Scientist: A histidine on a strand sits amid this site on YjcK, a putative bacterial N-acetyltransferase. The target sequence is: MRSVNIHIRDLSVDDAAGLLQLQIENRDFFESYAPTRTDEFYTMEGQLKRIQKQAEDRKNDQAYNFGIFTNTDNMLVGTVSLFHVMRGPLQSAYIGYDLDQKSNGRGYTTEAVRLVVDHGFNTLKLHRIEAGAMTHNIASIRVLEKAGFQKEGIARQNVHINGKWEDHQTLAILNPYS

The starting 72-residue minibinder is: MSEIERVRRAYAENGGRLRARVRADDPESIARFRRLHRLFRAAFAEVGPEDLRIVSTEKDGVVIYELSLRDQ

A model of the two together, with the target as the first chain:
Amino acid sequence: MRSVNIHIRDLSVDDAAGLLQLQIENRDFFESYAPTRTDEFYTMEGQLKRIQKQAEDRKNDQAYNFGIFTNTDNMLVGTVSLFHVMRGPLQSAYIGYDLDQKSNGRGYTTEAVRLVVDHGFNTLKLHRIEAGAMTHNIASIRVLEKAGFQKEGIARQNVHINGKWEDHQTLAILNPYS
Amino acid sequence: MSEIERVRRAYAENGGRLRARVRADDPESIARFRRLHRLFRAAFAEVGPEDLRIVSTEKDGVVIYELSLRDQ
């Protein structure tokens, strides 16, 4: 799936080294907005296992995980995912993403979110995609709003991050044709 | 006991899974599942979202959602 500045695709085992480098170089930045990962996560074996689980989840309609690549040099600069896919009367999923800190401010995340939302609605036939962002993560909230998400409320103290129960802004986007 | 602690306890007591039965014509069943899902995510908030698992299975007009931790 391709946009103006980036494209997204499934990660394979050949991407494990680039994915590991992304995680190591951004560990402190990513963990400031999400629960900490295990030390195993920051190993080659950990990222290989993660990629294999992503392939299984995709096969079983449980999650859809993508790498974000620059169009100019095919550099892995982030990830974007639909997870907790809920069928039946919900037809919904959550969206999550991380971008390399050095690549911020270029609109890449907004492009990637739009591609995944289009995929979720047009290919996966979801009705609703939800997101949560820490209330002080203004950049993430802005990305979601630019992609067409609307604020729905505040989930009070719903995630324990770095020793604190953090509030999250909840947002959603609806499929106009479902 | 908090709602989060009750969810953790029920998870352990049910062999590492929680299930909800949902029907499209029963809005209360949908609301109960949405609450359970939210509480489950909070109860295991230290686990990344890719390690929280939801499986949807439809049988005889009922959807069964099964919540678990991956590879626990």

Colleague: All the structures and outcomes here are computed, and none is confirmed by experiment. Each round alters the template, meaning the best design so far.

Scientist: In a binder loop, Pro49 touches target Phe83 and His84, while Glu50 forms salt bridges with target Arg37 and Arg50. P49A/E50K: good idea or bad?

Colleague: Bad; predicted binding drops. Ala49 keeps proline's contacts, but Lys50 loses the bridges and puts positive charge beside target Arg50, probably causing repulsion.

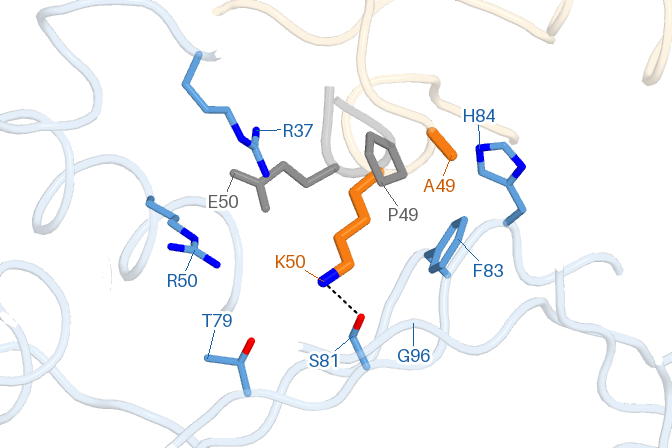
P49A/E50K near target Arg37, Arg50, Phe83 and His84, with old side chains gray, new ones orange and target residues blue. Here and below, any dashes link polar atoms that lie close in one sampled model; only those that persist from model to model count as bonds in the text.

Scientist: Binder Val22, on the first strand, rests against target Pro89. Does V22I improve binding?

Colleague: No, modelled binding worsens. Isoleucine still meets Pro89, while binder Ser56 stops packing against target Arg87. The extra bulk may shift the fit.

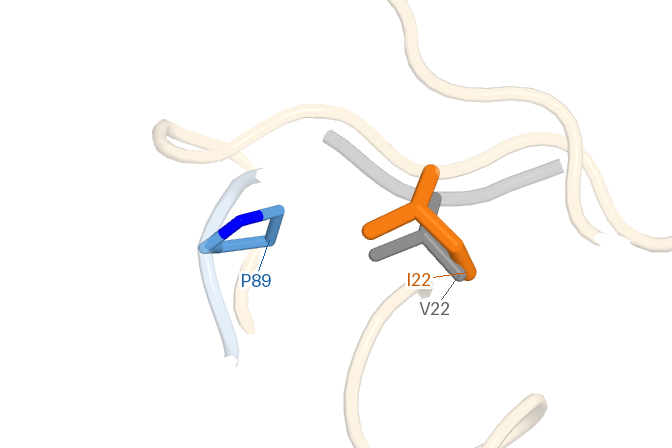
V22I beside target Pro89.

Scientist: Binder Arg41, on the second helix, touches target His84 and Tyr94; Glu50 pairs with the target arginines. Does R41N/E50D give better affinity than the template?

Colleague: No, poorer predicted affinity. Asn41 only grazes His84, and Asp50 bridges to target Arg37 alone, perhaps lacking reach. Either change could be responsible.

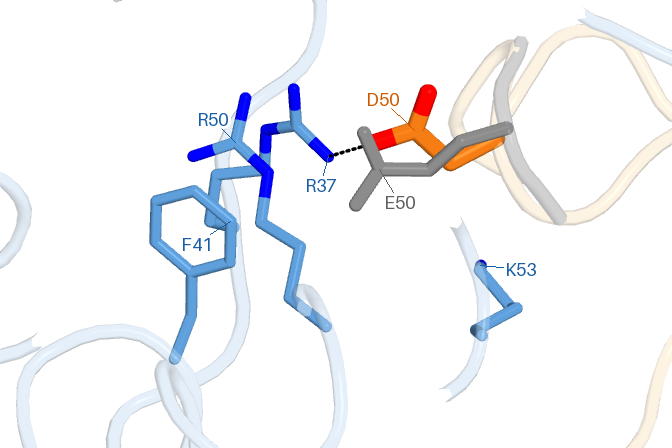
E50D near target Arg37, Arg50 and Lys53.

Scientist: Binder Ala45, on that helix, lies against target Val159. What's A45S likely to do to binding?

Colleague: Enhance it, the prediction says, so it joins the template. Serine keeps that contact and hydrogen-bonds to the target's His160 backbone, which plausibly explains the gain.

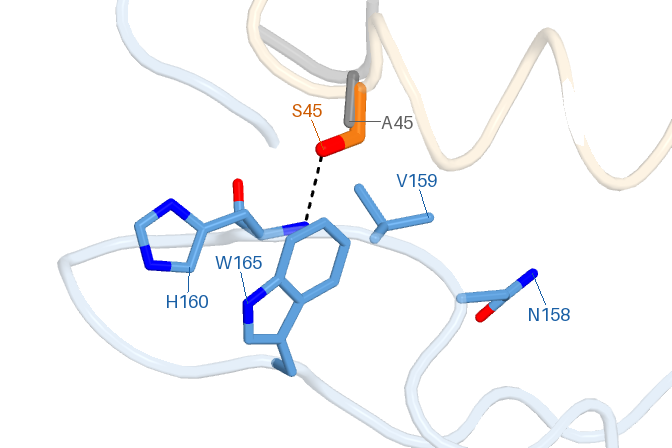
A45S beside target Val159 and His160.

Scientist: S45N/R53S replaces that serine and binder Arg53, a strand residue now just brushing target Gln62. Good idea or bad?

Colleague: Bad; computed binding falls. Asn45 still bonds to target His160 but leaves Val159, and binder Leu52 loses its backbone bond to target His84. Asparagine may fit less neatly, though its effect isn't isolated.

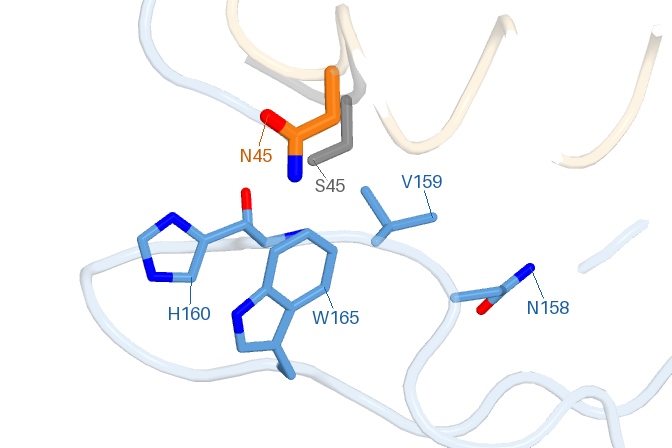
S45N beside target Val159 and His160.

Scientist: Binder Ser45 holds target Val159 and His160; neighbouring Glu46 skims target Pro35 and Thr36. Does S45K/E46V improve binding?

Colleague: No, predicted binding is far worse. Lys45 trades both partners for target Trp165, Val46 hardly reaches target His84, and hydrogen bonds to His84 disappear elsewhere. Lysine may be too long here.

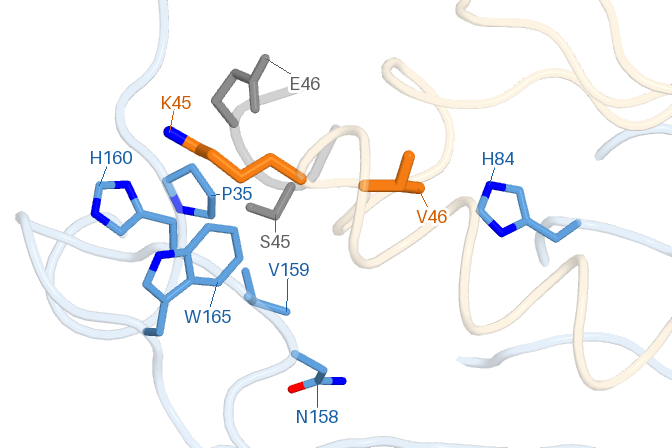
S45K/E46V near target Pro35, His84, His160 and Trp165.

Scientist: Binder Ile54, on the second strand, nestles against target His84 and Met86. Does I54Q beat the template's affinity?

Colleague: No, expected affinity is much poorer. Glutamine adds hydrogen bonds to target Gln62 and Val85, but binder His37, Pro49 and Leu52 lose theirs to His84. Accommodating a polar group apparently disrupts the surrounding network.

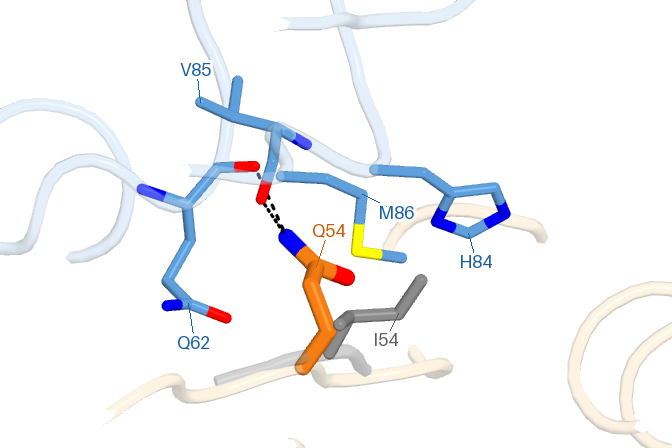
I54Q among target Gln62, His84, Val85 and Met86.

Scientist: What's S45P/S56H likely to do? Binder Ser45 bonds to target His160's backbone, and Ser56, on the second strand, to target Arg87's.

Colleague: Sharply diminish predicted binding. Pro45 meets target His160 and Trp165, and His56 bonds to target Asp61. Both serines' bonds to the backbone vanish, a likely cost, and proline may strain the helix.

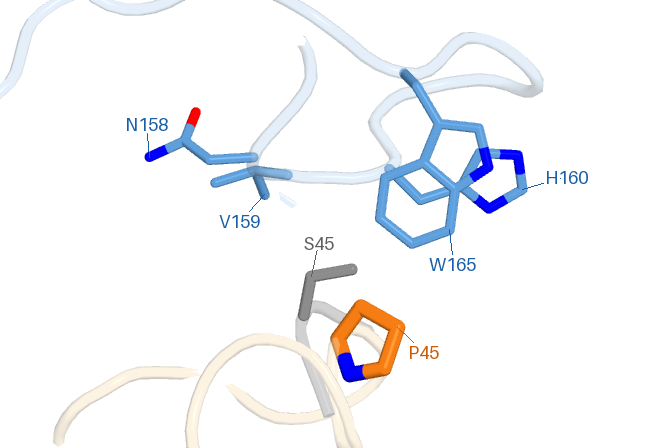
S45P near target Val159, His160 and Trp165.

Scientist: Binder Ile54 touches target His84 and Met86; Arg70, on the third strand, touches target Lys53 and pairs with Asp57. I54V/R70Y: good idea or bad?

Colleague: Good; predicted affinity rises, and both carry forward. Val54 keeps isoleucine's contacts. Tyr70 lies against target Lys53 and Asp57 and hydrogen-bonds to Asp57 and Gln62. A ring with a hydroxyl may suit this mixed-charge patch, though valine could contribute.

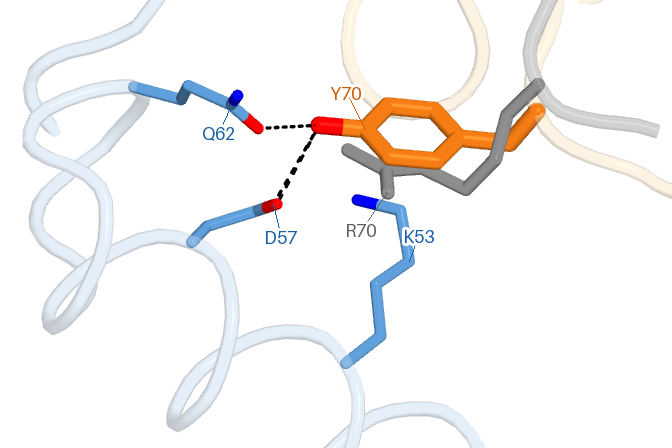
R70Y near target Lys53, Asp57 and Gln62.

Scientist: Does A42L/Y70R improve binding? It replaces that tyrosine and the binder's helical Ala42, which scarcely reaches target Asn158 and Trp165.

Colleague: No, modelled binding weakens. Leu42 meets Asn158, and Arg70 regains its salt bridge but lacks the bond to target Gln62. Binder Ser45 also leaves target Val159, so either site could be at fault.

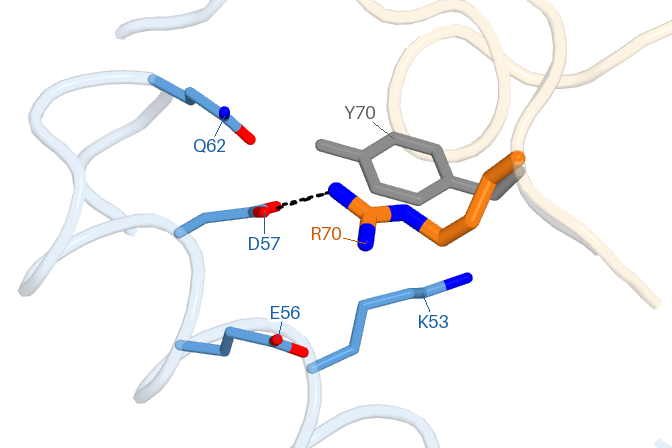
Y70R near target Lys53, Asp57 and Gln62.

Scientist: Binder Glu58, on the second strand, grazes target Gly88; Tyr70 bonds to target Asp57 and Gln62. Does E58N/Y70W give better affinity than the template?

Colleague: No, poorer computed affinity. Asn58 stays peripheral, while Trp70 leans on target Lys53 and Glu56 without tyrosine's hydrogen bonds. A ring alone seems insufficient.

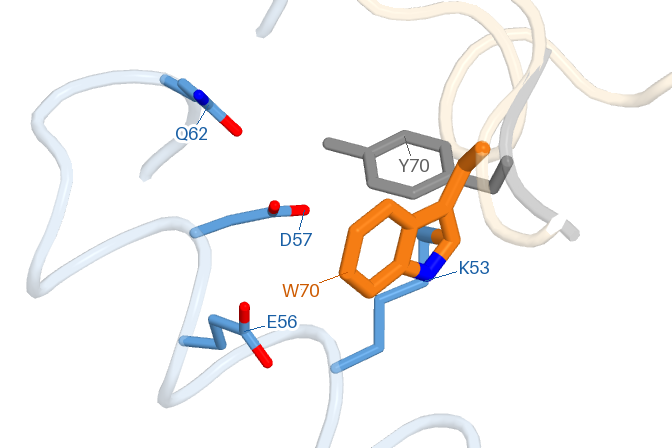
Y70W near target Lys53, Glu56, Asp57 and Gln62.

Scientist: Binder Glu50 bridges target Arg37 and Arg50, and Val54 touches target His84 and Met86. What's E50W/V54L likely to do?

Colleague: Greatly diminish predicted binding. Leu54 keeps the same partners, but Trp50 merely rests against Arg37. Losing the charge pairing is the likelier cause.

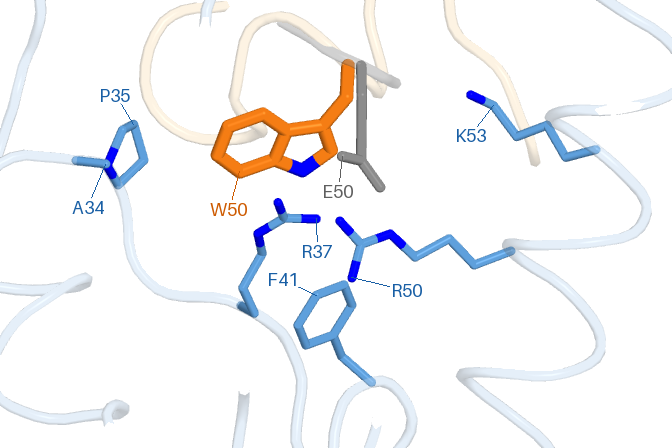
E50W near target Arg37, Arg50 and Lys53.

Scientist: On the binder's strands, Leu52 holds target His84, while Tyr65 covers target Met86, Arg87 and Leu90 and bonds to Arg87's backbone. L52I/Y65E: good idea or bad?

Colleague: Bad; expected binding drops. Ile52 preserves leucine's contacts, but Glu65 hardly reaches that target loop. A carboxylate probably cannot replace the broad aromatic surface.

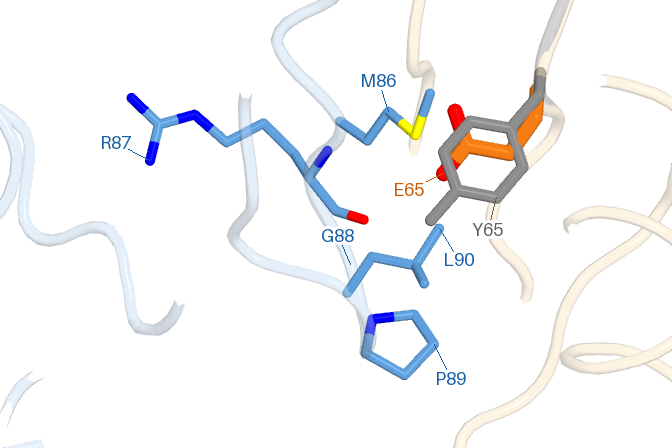
Y65E beside target Met86, Arg87 and Leu90.

Scientist: The binder's helical Arg34 sits near the like-charged target Arg128, and Tyr70 contacts target Lys53, Asp57 and Gln62. Does R34I/Y70D improve binding?

Colleague: No, it worsens in the prediction. Ile34 meets target Leu90 and Asp70 pairs with Lys53, but these gains apparently fail to offset tyrosine's lost contacts.

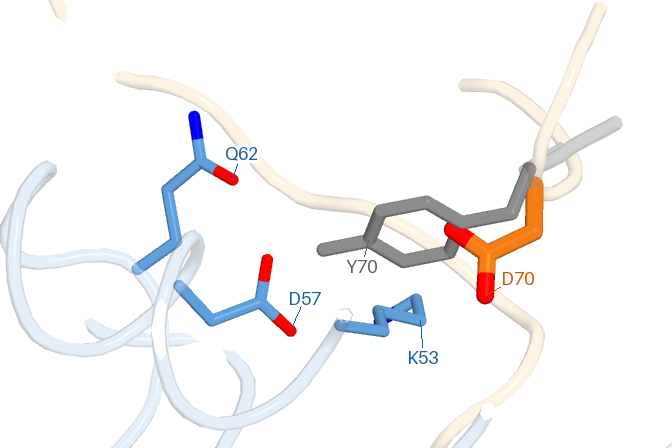
Y70D near target Lys53, Asp57 and Gln62.

Scientist: Binder Arg41 touches target His84 and bonds to Tyr94; Leu52 packs against His84 and bonds to it through the backbone. Does R41N/L52I beat the template's affinity?

Colleague: Yes, predicted affinity is better, and both enter the template. Ile52 keeps those contacts, Asn41 only brushes target His84 and Asn158, and binder Tyr70 loses its bond to target Gln62. The contacts don't explain the gain. It does suggest that E50D and Y65E drive the earlier losses involving these changes, although the backgrounds differ.

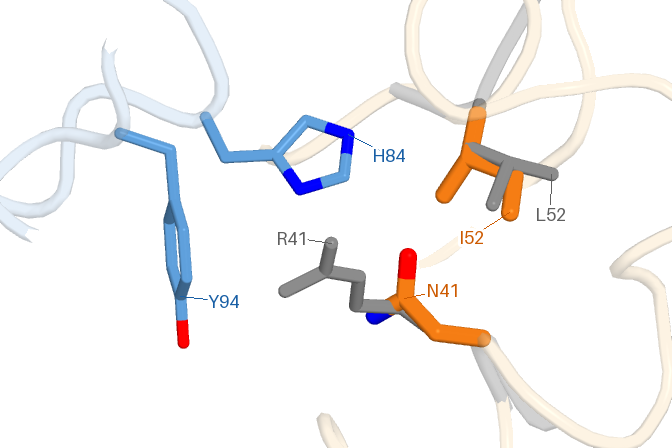
R41N/L52I beside target His84 and Tyr94.

Scientist: What's N41M/S56H likely to do? It replaces that lightly engaged asparagine and binder Ser56, which bonds to target Arg87's backbone.

Colleague: Diminish modelled binding. Met41 packs against target His84 and Tyr94, and His56 swaps the Arg87 bond for bonds to target Asp61 and Val85. Both pairs containing S56H lose, hinting that serine fits better.

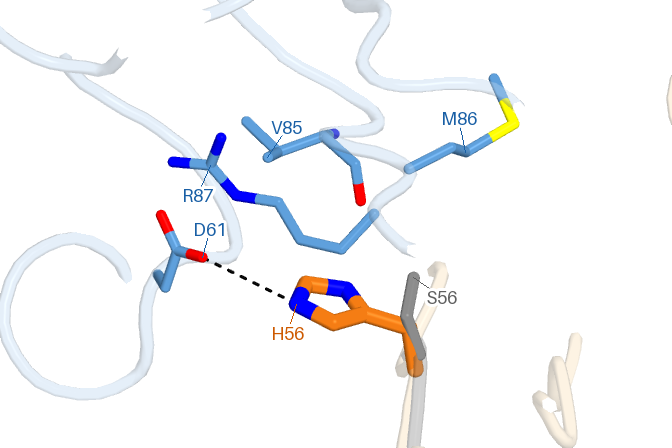
S56H near target Asp61, Val85 and Arg87.

Scientist: Which design comes out best?

Colleague: The one carrying R41N/A45S/L52I/I54V/R70Y, with a confidently modelled interface and far better predicted binding than the start: MSEIERVRRAYAENGGRLRARVRADDPESIARFRRLHRLFNAAFSEVGPEDIRVVSTEKDGVVIYELSLYDQ

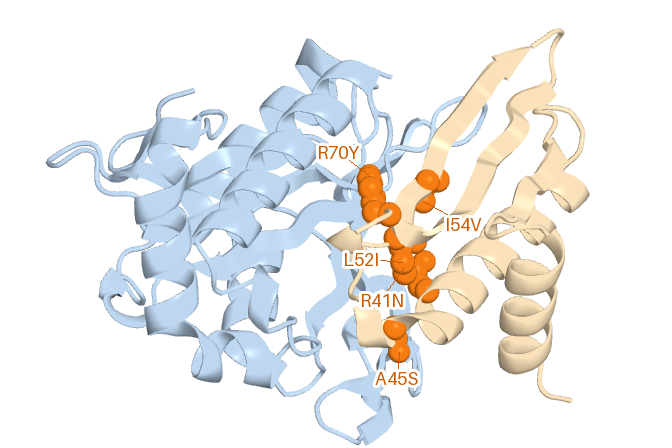
The final complex, with the target pale blue, the binder pale orange and side chains differing from the start as orange spheres.

Scientist: So what does this target want from a binder?

Colleague: The predictions favor hydrogen bonds to target His84 from binder His37 and the backbone at 49 and 52, with branched hydrophobic side chains at 52 and 54. The target loop from Met86 to Leu90 takes nonpolar cover from binder Val22, Ile30, Phe33, Val63 and Tyr65, plus bonds to its backbone from Ser56 and Tyr65. Elsewhere on the binder, they favor a small hydroxyl at 45, glutamate at 50 facing the target arginines, and tyrosine at 70.

They disfavor glutamine at 54 and isoleucine at 22. On the less certain evidence of paired changes, they also disfavor larger residues at 45 or 56 and replacing Glu50, Tyr65 or Tyr70.